# Fitting a nanobody to an AIG2-like protein

How does a binder cover a nonpolar patch that is ringed by charges? Burying nonpolar side chains is favorable, but taking water away from a charged group is costly unless a partner replaces it. This site on the AIG2-like family protein from Methyloligella poses that problem, with a phenylalanine and a valine lying among arginines, a lysine and an aspartate. Every structure and binding effect described here is a computational prediction, not a measurement.

Target sequence: MPEGMPRHLFVYGTLRRGSQGPMAAQLHAATTWIGPATASGALYDFGSFPGAVFDPRHPGFIVGEVFVMPEDARLLAALDAYEGIAEIEEDGLYRRVEIELRLRDGEHVSAWSYELVEVPPPSRRIPHGDWLKKFSGVD

Starting nanobody: QVQLQESGGGLVQAGGSLRLSCAASGSDFSDAMMGWYRQAPGKQREFVAISYLVDTNYAGSVKGRFTISRDNAKNTVYLQMNSLEPEDTAVYYCNVDFDGTDYWGQGTQVTVSA

The predicted pose of the binder on its target:
Amino acid sequence: MPEGMPRHLFVYGTLRRGSQGPMAAQLHAATTWIGPATASGALYDFGSFPGAVFDPRHPGFIVGEVFVMPEDARLLAALDAYEGIAEIEEDGLYRRVEIELRLRDGEHVSAWSYELVEVPPPSRRIPHGDWLKKFSGVD
Amino acid sequence: QVQLQESGGGLVQAGGSLRLSCAASGSDFSDAMMGWYRQAPGKQREFVAISYLVDTNYAGSVKGRFTISRDNAKNTVYLQMNSLEPEDTAVYYCNVDFDGTDYWGQGTQVTVSA
């Protein structure tokens, strides 16, 4: 990655450690896990997968994990295809964005992540912000 | 062995305040997700508040009235509950998500009278 582009990737859903699937396996094999992190914003439930809306001014947070990607762009292109970006330009559910993360000790790191192109209804909100913690009193 | 000890529940009049505590033992929980859930009779357990790293989230129904905080040196999470309403009556459960495992307290009763 050239300077000015993040080498970090923030995942908050089906690509986190412990998740099943070929893309998760490919991601985990091709990257180095850094640790847990949060991003300001809101997380939404789409049944079998989540979506995020990132906003630095949002009082809530989204729970996720940070990986360091290899320098070539092949993994990022594969992630874009998996998230439907290259295939559905105007009708896609997600866009890739650069976001600021907060690490365990308050340190900030820039990372790529995928956010929803439209804000879902409030009824889809996951108020605790953690996809893997779907078991909650909301159900 | 992870163990959770909840305290601070009780009976309070509407408009009053209570402070719940949950002390965790058995490990260092500085990077654990710690939080509070509640269950009223006949209802499902619902999210109240969570603390993770330096961040917090709240259920919409308690935002502005409840404050979660933690003391990592004591492995303890707190829930300050102000402006209590009868609808807040429930058993409150401490939750610690540590090393991929959810741990739950036995619950403490909070009863808010009109």

Numbering is sequential along each chain rather than by an antibody scheme, and residues belong to the binder unless marked as the target's.

At the start, CDR2 lies across target Thr38, Phe61 and Val63 and reaches target Arg102 and Arg104, while CDR3 makes polar contacts with target Lys133. Each step modifies the template, meaning the best design so far, and is compared with it.

## Step 1: Ser30→Tyr, Tyr52→Met and Asp97→Gln

With Ser30→Tyr, Tyr52→Met and Asp97→Gln, the binder is predicted to bind far more weakly than the template. Beforehand, Tyr52 in CDR2 rests on target Thr38, Phe61 and Val63, Ser30 in CDR1 has no steady partner, and Asp97 in CDR3 sits near the like-charged target Asp130. The variant cannot be placed reliably. Losing the aromatic ring may outweigh any relief of repulsion, but the effects cannot be separated.

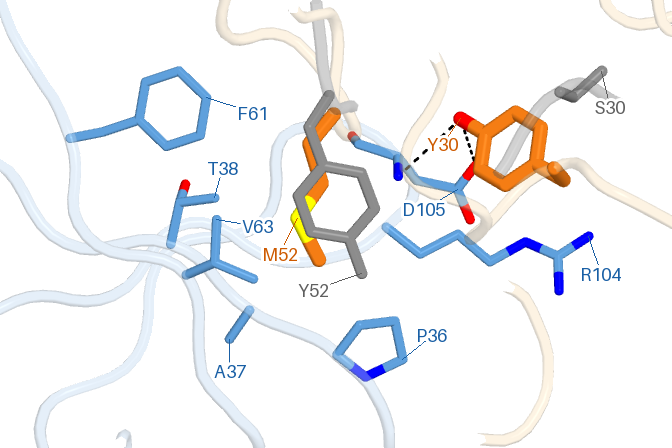
Tyr52→Met and Ser30→Tyr near target Thr38, Phe61, Val63 and Arg104, with old side chains gray, new ones orange and target residues blue. Here and below, any dashes link polar atoms that lie close in one sampled model; the text counts only contacts that most of the models share.

## Step 2: Val54→Leu

The thing to know about Val54→Leu is that it leaves the predicted interaction about the same. Valine at this CDR2 position leans on target Arg102, whereas leucine only grazes target Arg102 and Gly106. The extra carbon seems to find little to bury, and the template keeps valine.

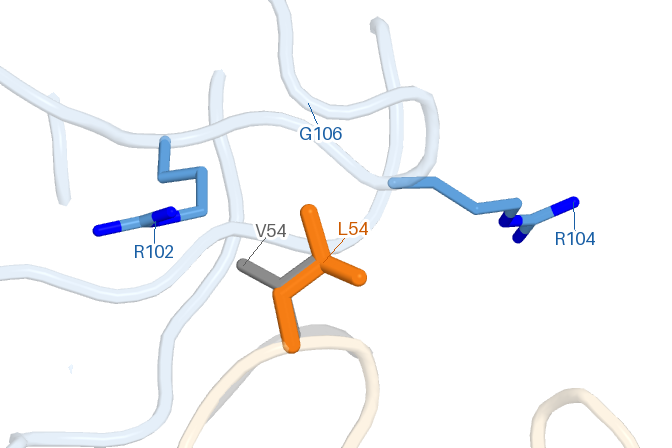
Val54→Leu beside target Arg102, Arg104 and Gly106.

## Step 3: Tyr52→Trp and Asp102→Ser

The variant with Tyr52→Trp and Asp102→Ser shows poorer predicted binding. Tryptophan puts a larger ring where tyrosine meets the patch around target Phe61, and serine cannot keep the salt bridge from Asp102 in CDR3 to target Lys133. Either crowding or the lost charge could be responsible, and the modelled complex is too uncertain to say which.

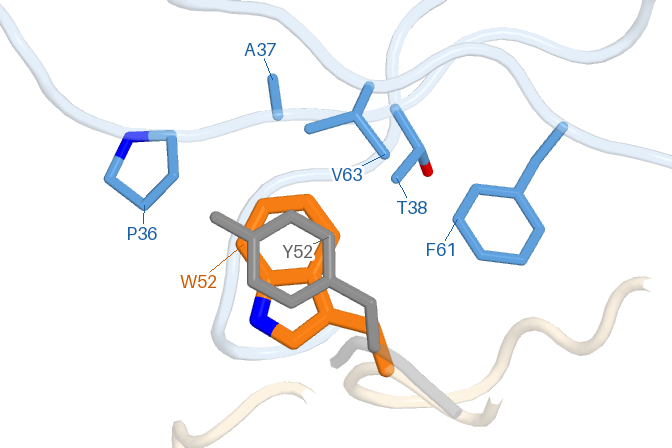
Tyr52→Trp with target Thr38, Phe61 and Val63.

## Step 4: Ile50→Pro and Tyr52→Asp

This step evaluates Ile50→Pro and Tyr52→Asp, and the binder is expected to bind much more weakly. In the template, Ile50 in CDR2 contacts target Phe61, His128 and Lys133. No dependable arrangement emerges for the variant. Proline may distort the backbone, while aspartate would bring a charge to the largely nonpolar surface that Tyr52 covers.

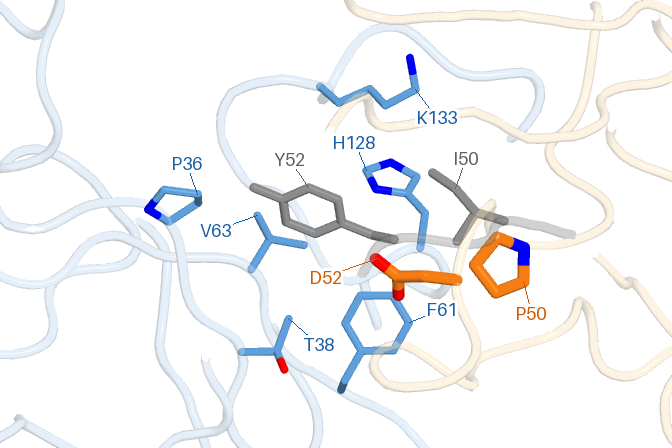
Ile50→Pro and Tyr52→Asp laid onto the template's pose, with target Phe61, Val63, His128 and Lys133.

## Step 5: Ser30→Glu, Met33→Asp and Asp55→Leu

Together, Ser30→Glu, Met33→Asp and Asp55→Leu greatly weaken the computed interaction. Met33 in CDR1 lies against target Val63, Asp130 and Lys133, so an acid there might be repelled by the target's aspartate. Asp55 in CDR2 hydrogen-bonds to target Thr38 and forms a salt bridge with target Arg102, neither of which leucine can do. Ser30 has no steady contact to lose. With the variant's position unresolved, these explanations remain inferences.

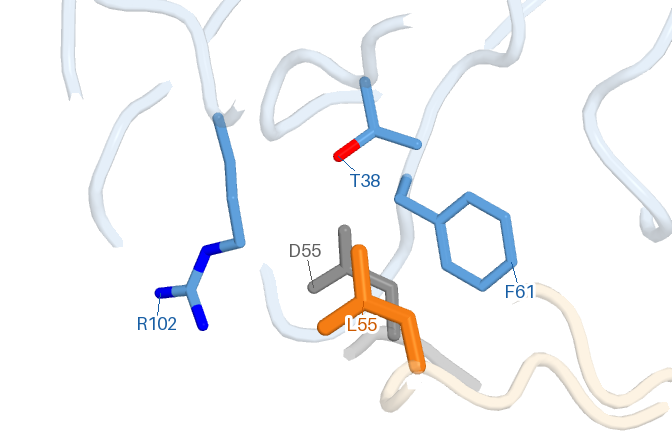
Asp55→Leu with target Thr38, Phe61 and Arg102.

## Step 6: Asp55→Glu

The Asp55→Glu variant shows better predicted binding and becomes the template. Glutamate preserves the hydrogen bond to target Thr38, the salt bridge to target Arg102 and the contact with target Phe61. It also nestles against target Thr38 and Arg102, suggesting that its extra methylene improves the fit while keeping the useful charge.

Other contacts shift too. Leu53 gains target Pro36 and Val54 gains target Gly106, while Met33, Phe47 and Ile50 lose touch with target Val63, His128 and Lys133, respectively.

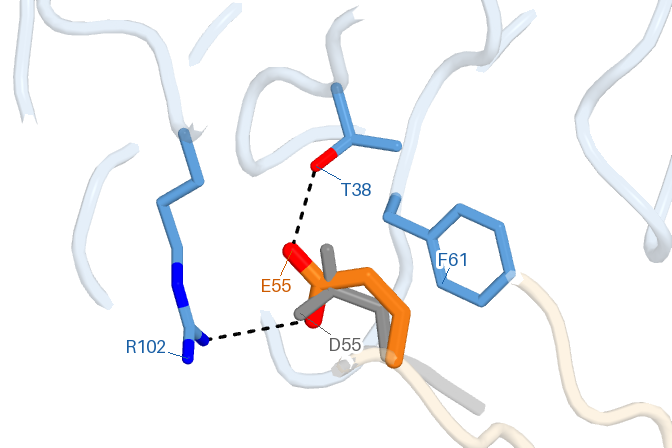
Asp55→Glu with target Thr38, Phe61 and Arg102.

## Step 7: Asp31→Lys, Val54→Thr and Thr56→Tyr

Carrying Asp31→Lys, Val54→Thr and Thr56→Tyr, the binder is predicted to bind far more weakly than the template. Asp31 in CDR1 forms a salt bridge with target Arg104, so lysine plausibly turns attraction into repulsion. Threonine adds polarity beside target Arg102, and tyrosine adds bulk where Thr56 only brushes target Pro59 and Phe61. The new contacts are uncertain, and no single substitution can be blamed.

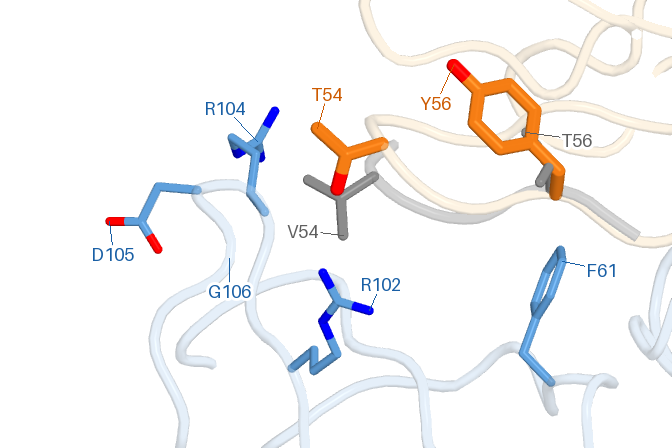
Val54→Thr and Thr56→Tyr laid onto the template's pose, with target Phe61, Arg102 and Gly106.

## Step 8: Val54→Phe

The main point about Val54→Phe is that it leaves the modelled interaction essentially unchanged. The ring keeps valine's contacts with target Arg102 and Gly106 and adds target Asp105, but Leu53 slips off target Pro36. Gain and loss may cancel, or contact here may simply count for little. The template stays as it is.

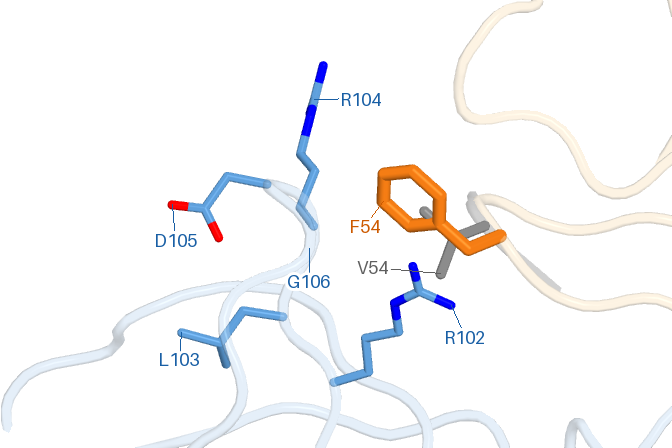
Val54→Phe beside target Arg102, Asp105 and Gly106.

## Step 9: Ile50→Gln, Val54→Asp and Asp97→His

The variant with Ile50→Gln, Val54→Asp and Asp97→His shows much poorer computed binding. Glutamine puts a polar amide where isoleucine meets the rings of target Phe61 and His128, which is one plausible cost. However, the variant has no trustworthy placement, and the effects of a new acid near target Arg102 and a histidine near target Asp130 are not isolated.

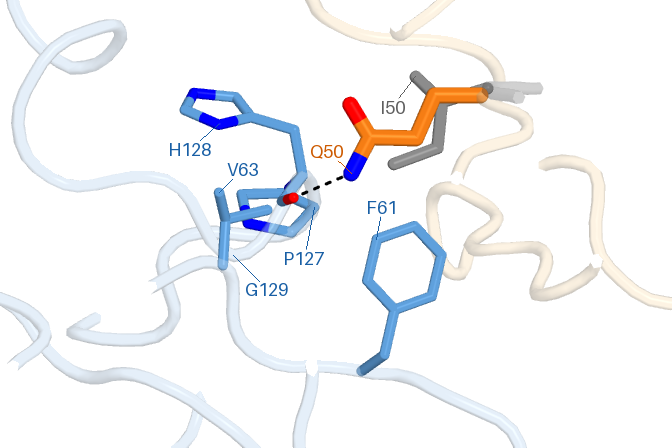
Ile50→Gln with target Phe61, Val63 and His128.

## Step 10: Ile50→Ser, Tyr52→Arg and Ala59→Leu

This step evaluates Ile50→Ser, Tyr52→Arg and Ala59→Leu, and predicted binding falls far below the template's. Ile50 and Tyr52 both cover target Phe61, while Ala59, also in CDR2, has no lasting contact. Serine would probably leave a gap, and arginine would press a charge onto the patch, although no reliable structure confirms this.

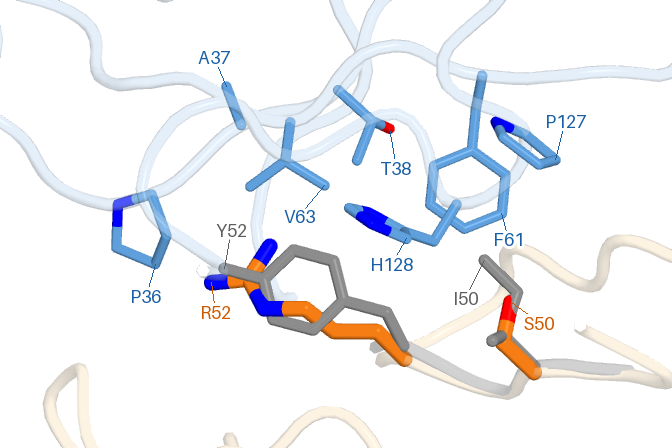
Ile50→Ser and Tyr52→Arg laid onto the template's pose, with target Thr38, Phe61, Val63 and His128.

## Step 11: Asp28→Asn, Leu53→Met and Val54→Phe

In combination, Asp28→Asn, Leu53→Met and Val54→Phe strengthen the predicted interaction, and all three enter the template. Met53 in CDR2 retains leucine's contacts with target Pro36 and Arg104 and also reaches target Leu103. Phe54 again adds target Asp105, and position 28 in CDR1 has no steady partner before or after. Glu55 loses its salt bridge to target Arg102 in this model.

Since Val54→Phe alone makes little difference, methionine is the likeliest contributor, though this step does not isolate it.

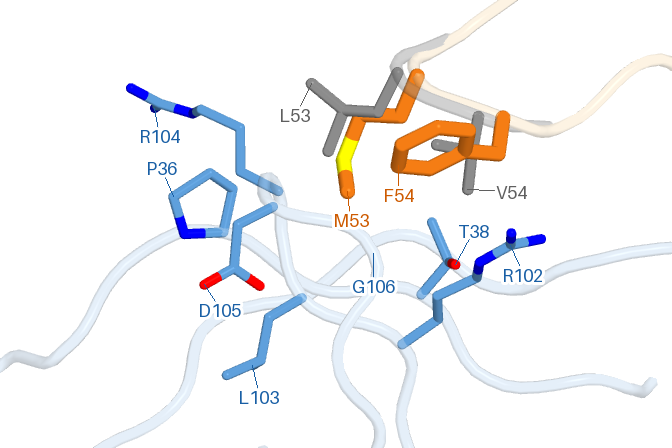
Leu53→Met and Val54→Phe with target Pro36, Arg102, Leu103, Arg104 and Asp105.

## Step 12: Met53→Leu

The Met53→Leu variant shows poorer predicted binding, so methionine stays. Leucine holds on to target Arg104 but loses target Pro36 and Leu103, and a new contact between Asn57 and target Gly60 does not compensate. Because Asn28 and Phe54 remain, this reversal isolates a contribution from Met53. Its flexible, unbranched chain probably follows the surface better than branched leucine does.

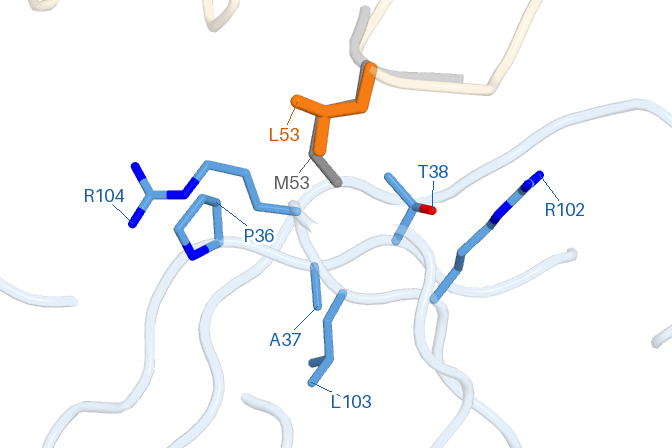
Met53→Leu with target Pro36, Leu103 and Arg104.

## Step 13: Tyr52→His

With Tyr52→His alone, the binder is expected to bind far more weakly than the template. Tyrosine spans target Thr38, Phe61 and Val63, whereas the histidine variant cannot be positioned with confidence. A smaller, more polar ring seems unable to cover this patch. This is direct evidence that position 52 matters, and it agrees with the predicted losses in the combinations containing methionine, tryptophan, aspartate or arginine there.

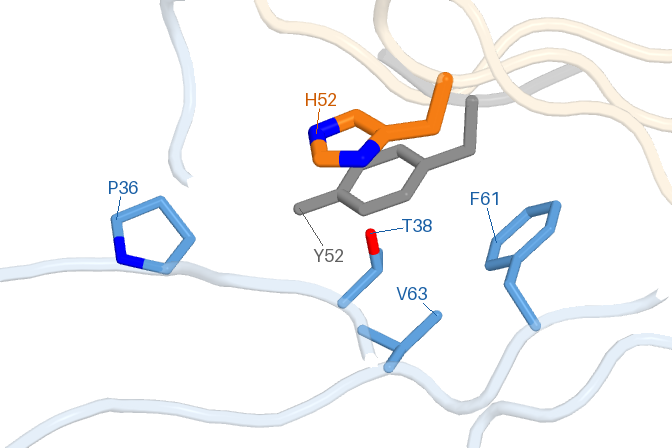
Tyr52→His with target Pro36, Thr38, Phe61 and Val63.

## Step 14: Asn95→Glu

The thing to know about Asn95→Glu is that it weakens the computed interaction. At this CDR3 position, a hydrogen bond to target Lys133 becomes a salt bridge, and framework Tyr37 loses contact with target Gly137. A salt bridge must repay the cost of stripping water from its charges. With Asp97 and Asp102 already in this loop, another acid may not manage that. The template keeps asparagine.

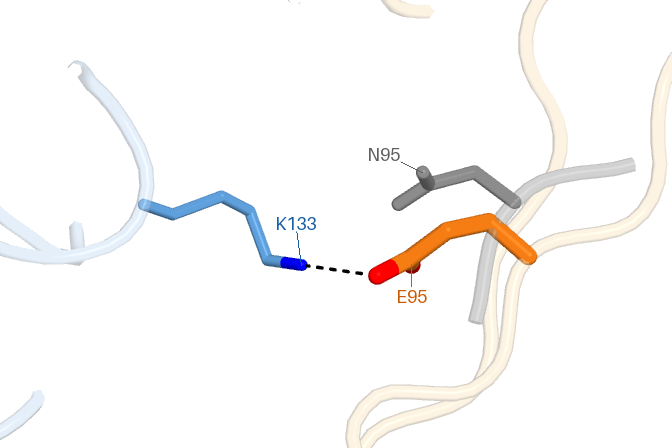
Asn95→Glu beside target Lys133.

## Step 15: Phe54→Glu and Phe98→Glu

The variant with Phe54→Glu and Phe98→Glu shows far better predicted binding and becomes the template. Position 54 gives up its contacts with target Arg102, Asp105 and Gly106, and position 98 in CDR3 has no steady partner in either form. Elsewhere, Met33 regains target Val63 but loses target Lys133, Phe47 regains target His128, and Tyr37 leaves target Gly137. Asp31 now rests against target Arg104 without a salt bridge.

These contacts do not explain so large a gain. Longer-range attraction to the target's arginines is possible, but neither substitution can be credited alone.

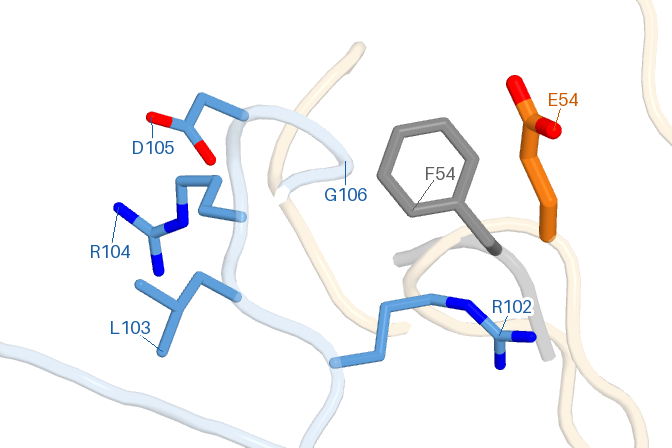
Phe54→Glu with target Arg102, Arg104, Asp105 and Gly106.

## The resulting design

The best design overall is: QVQLQESGGGLVQAGGSLRLSCAASGSNFSDAMMGWYRQAPGKQREFVAISYMEETNYAGSVKGRFTISRDNAKNTVYLQMNSLEPEDTAVYYCNVDEDGTDYWGQGTQVTVSA

It carries Asp28→Asn, Leu53→Met, Val54→Glu, Asp55→Glu and Phe98→Glu, and is predicted to bind far better than the starting nanobody. In its confidently modelled interface, Glu55 again forms a salt bridge with target Arg102. Asp99 pairs with target Arg104, and Asp97 and Asp102 pair with target Lys133, although Asp97 remains close to target Asp130.

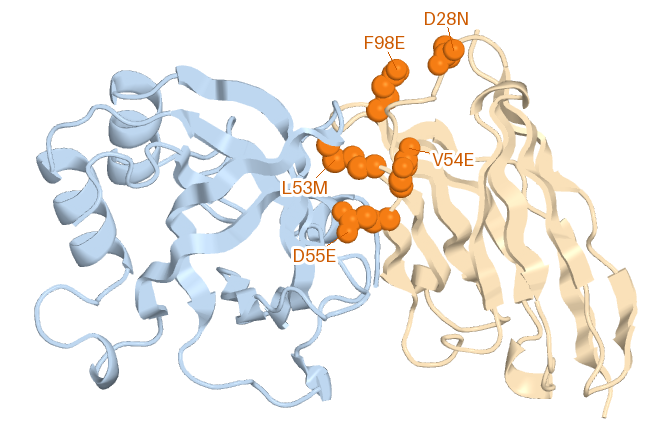
The whole final complex, with the target pale blue, the binder pale orange and side chains that differ from the start as orange spheres.

## What this target wants from a binder

The predictions favor a largely nonpolar center in CDR2. Tyr52 covers target Thr38, Phe61 and Val63, Ile50 adjoins it on target Phe61, and flexible Met53 reaches target Pro36 and Leu103. Single substitutions support Tyr52 and Met53, while the case for Ile50 rests on combinations. Phe47 and Asn57 also engage the target around its His128, but neither is varied.

Around that center, the predictions favor acids facing the target's basic residues, with glutamate preferred to aspartate at position 55. Placement matters, since neutral Asn95 does better than glutamate beside target Lys133. Extra nonpolar bulk at position 54 brings no clear benefit, whereas glutamates at 54 and 98 are favored as a pair.

The predictions argue against replacing Tyr52 and, less certainly, against proline or polar residues at position 50, an acid at 33, or removing the acids at 31, 55 and 102.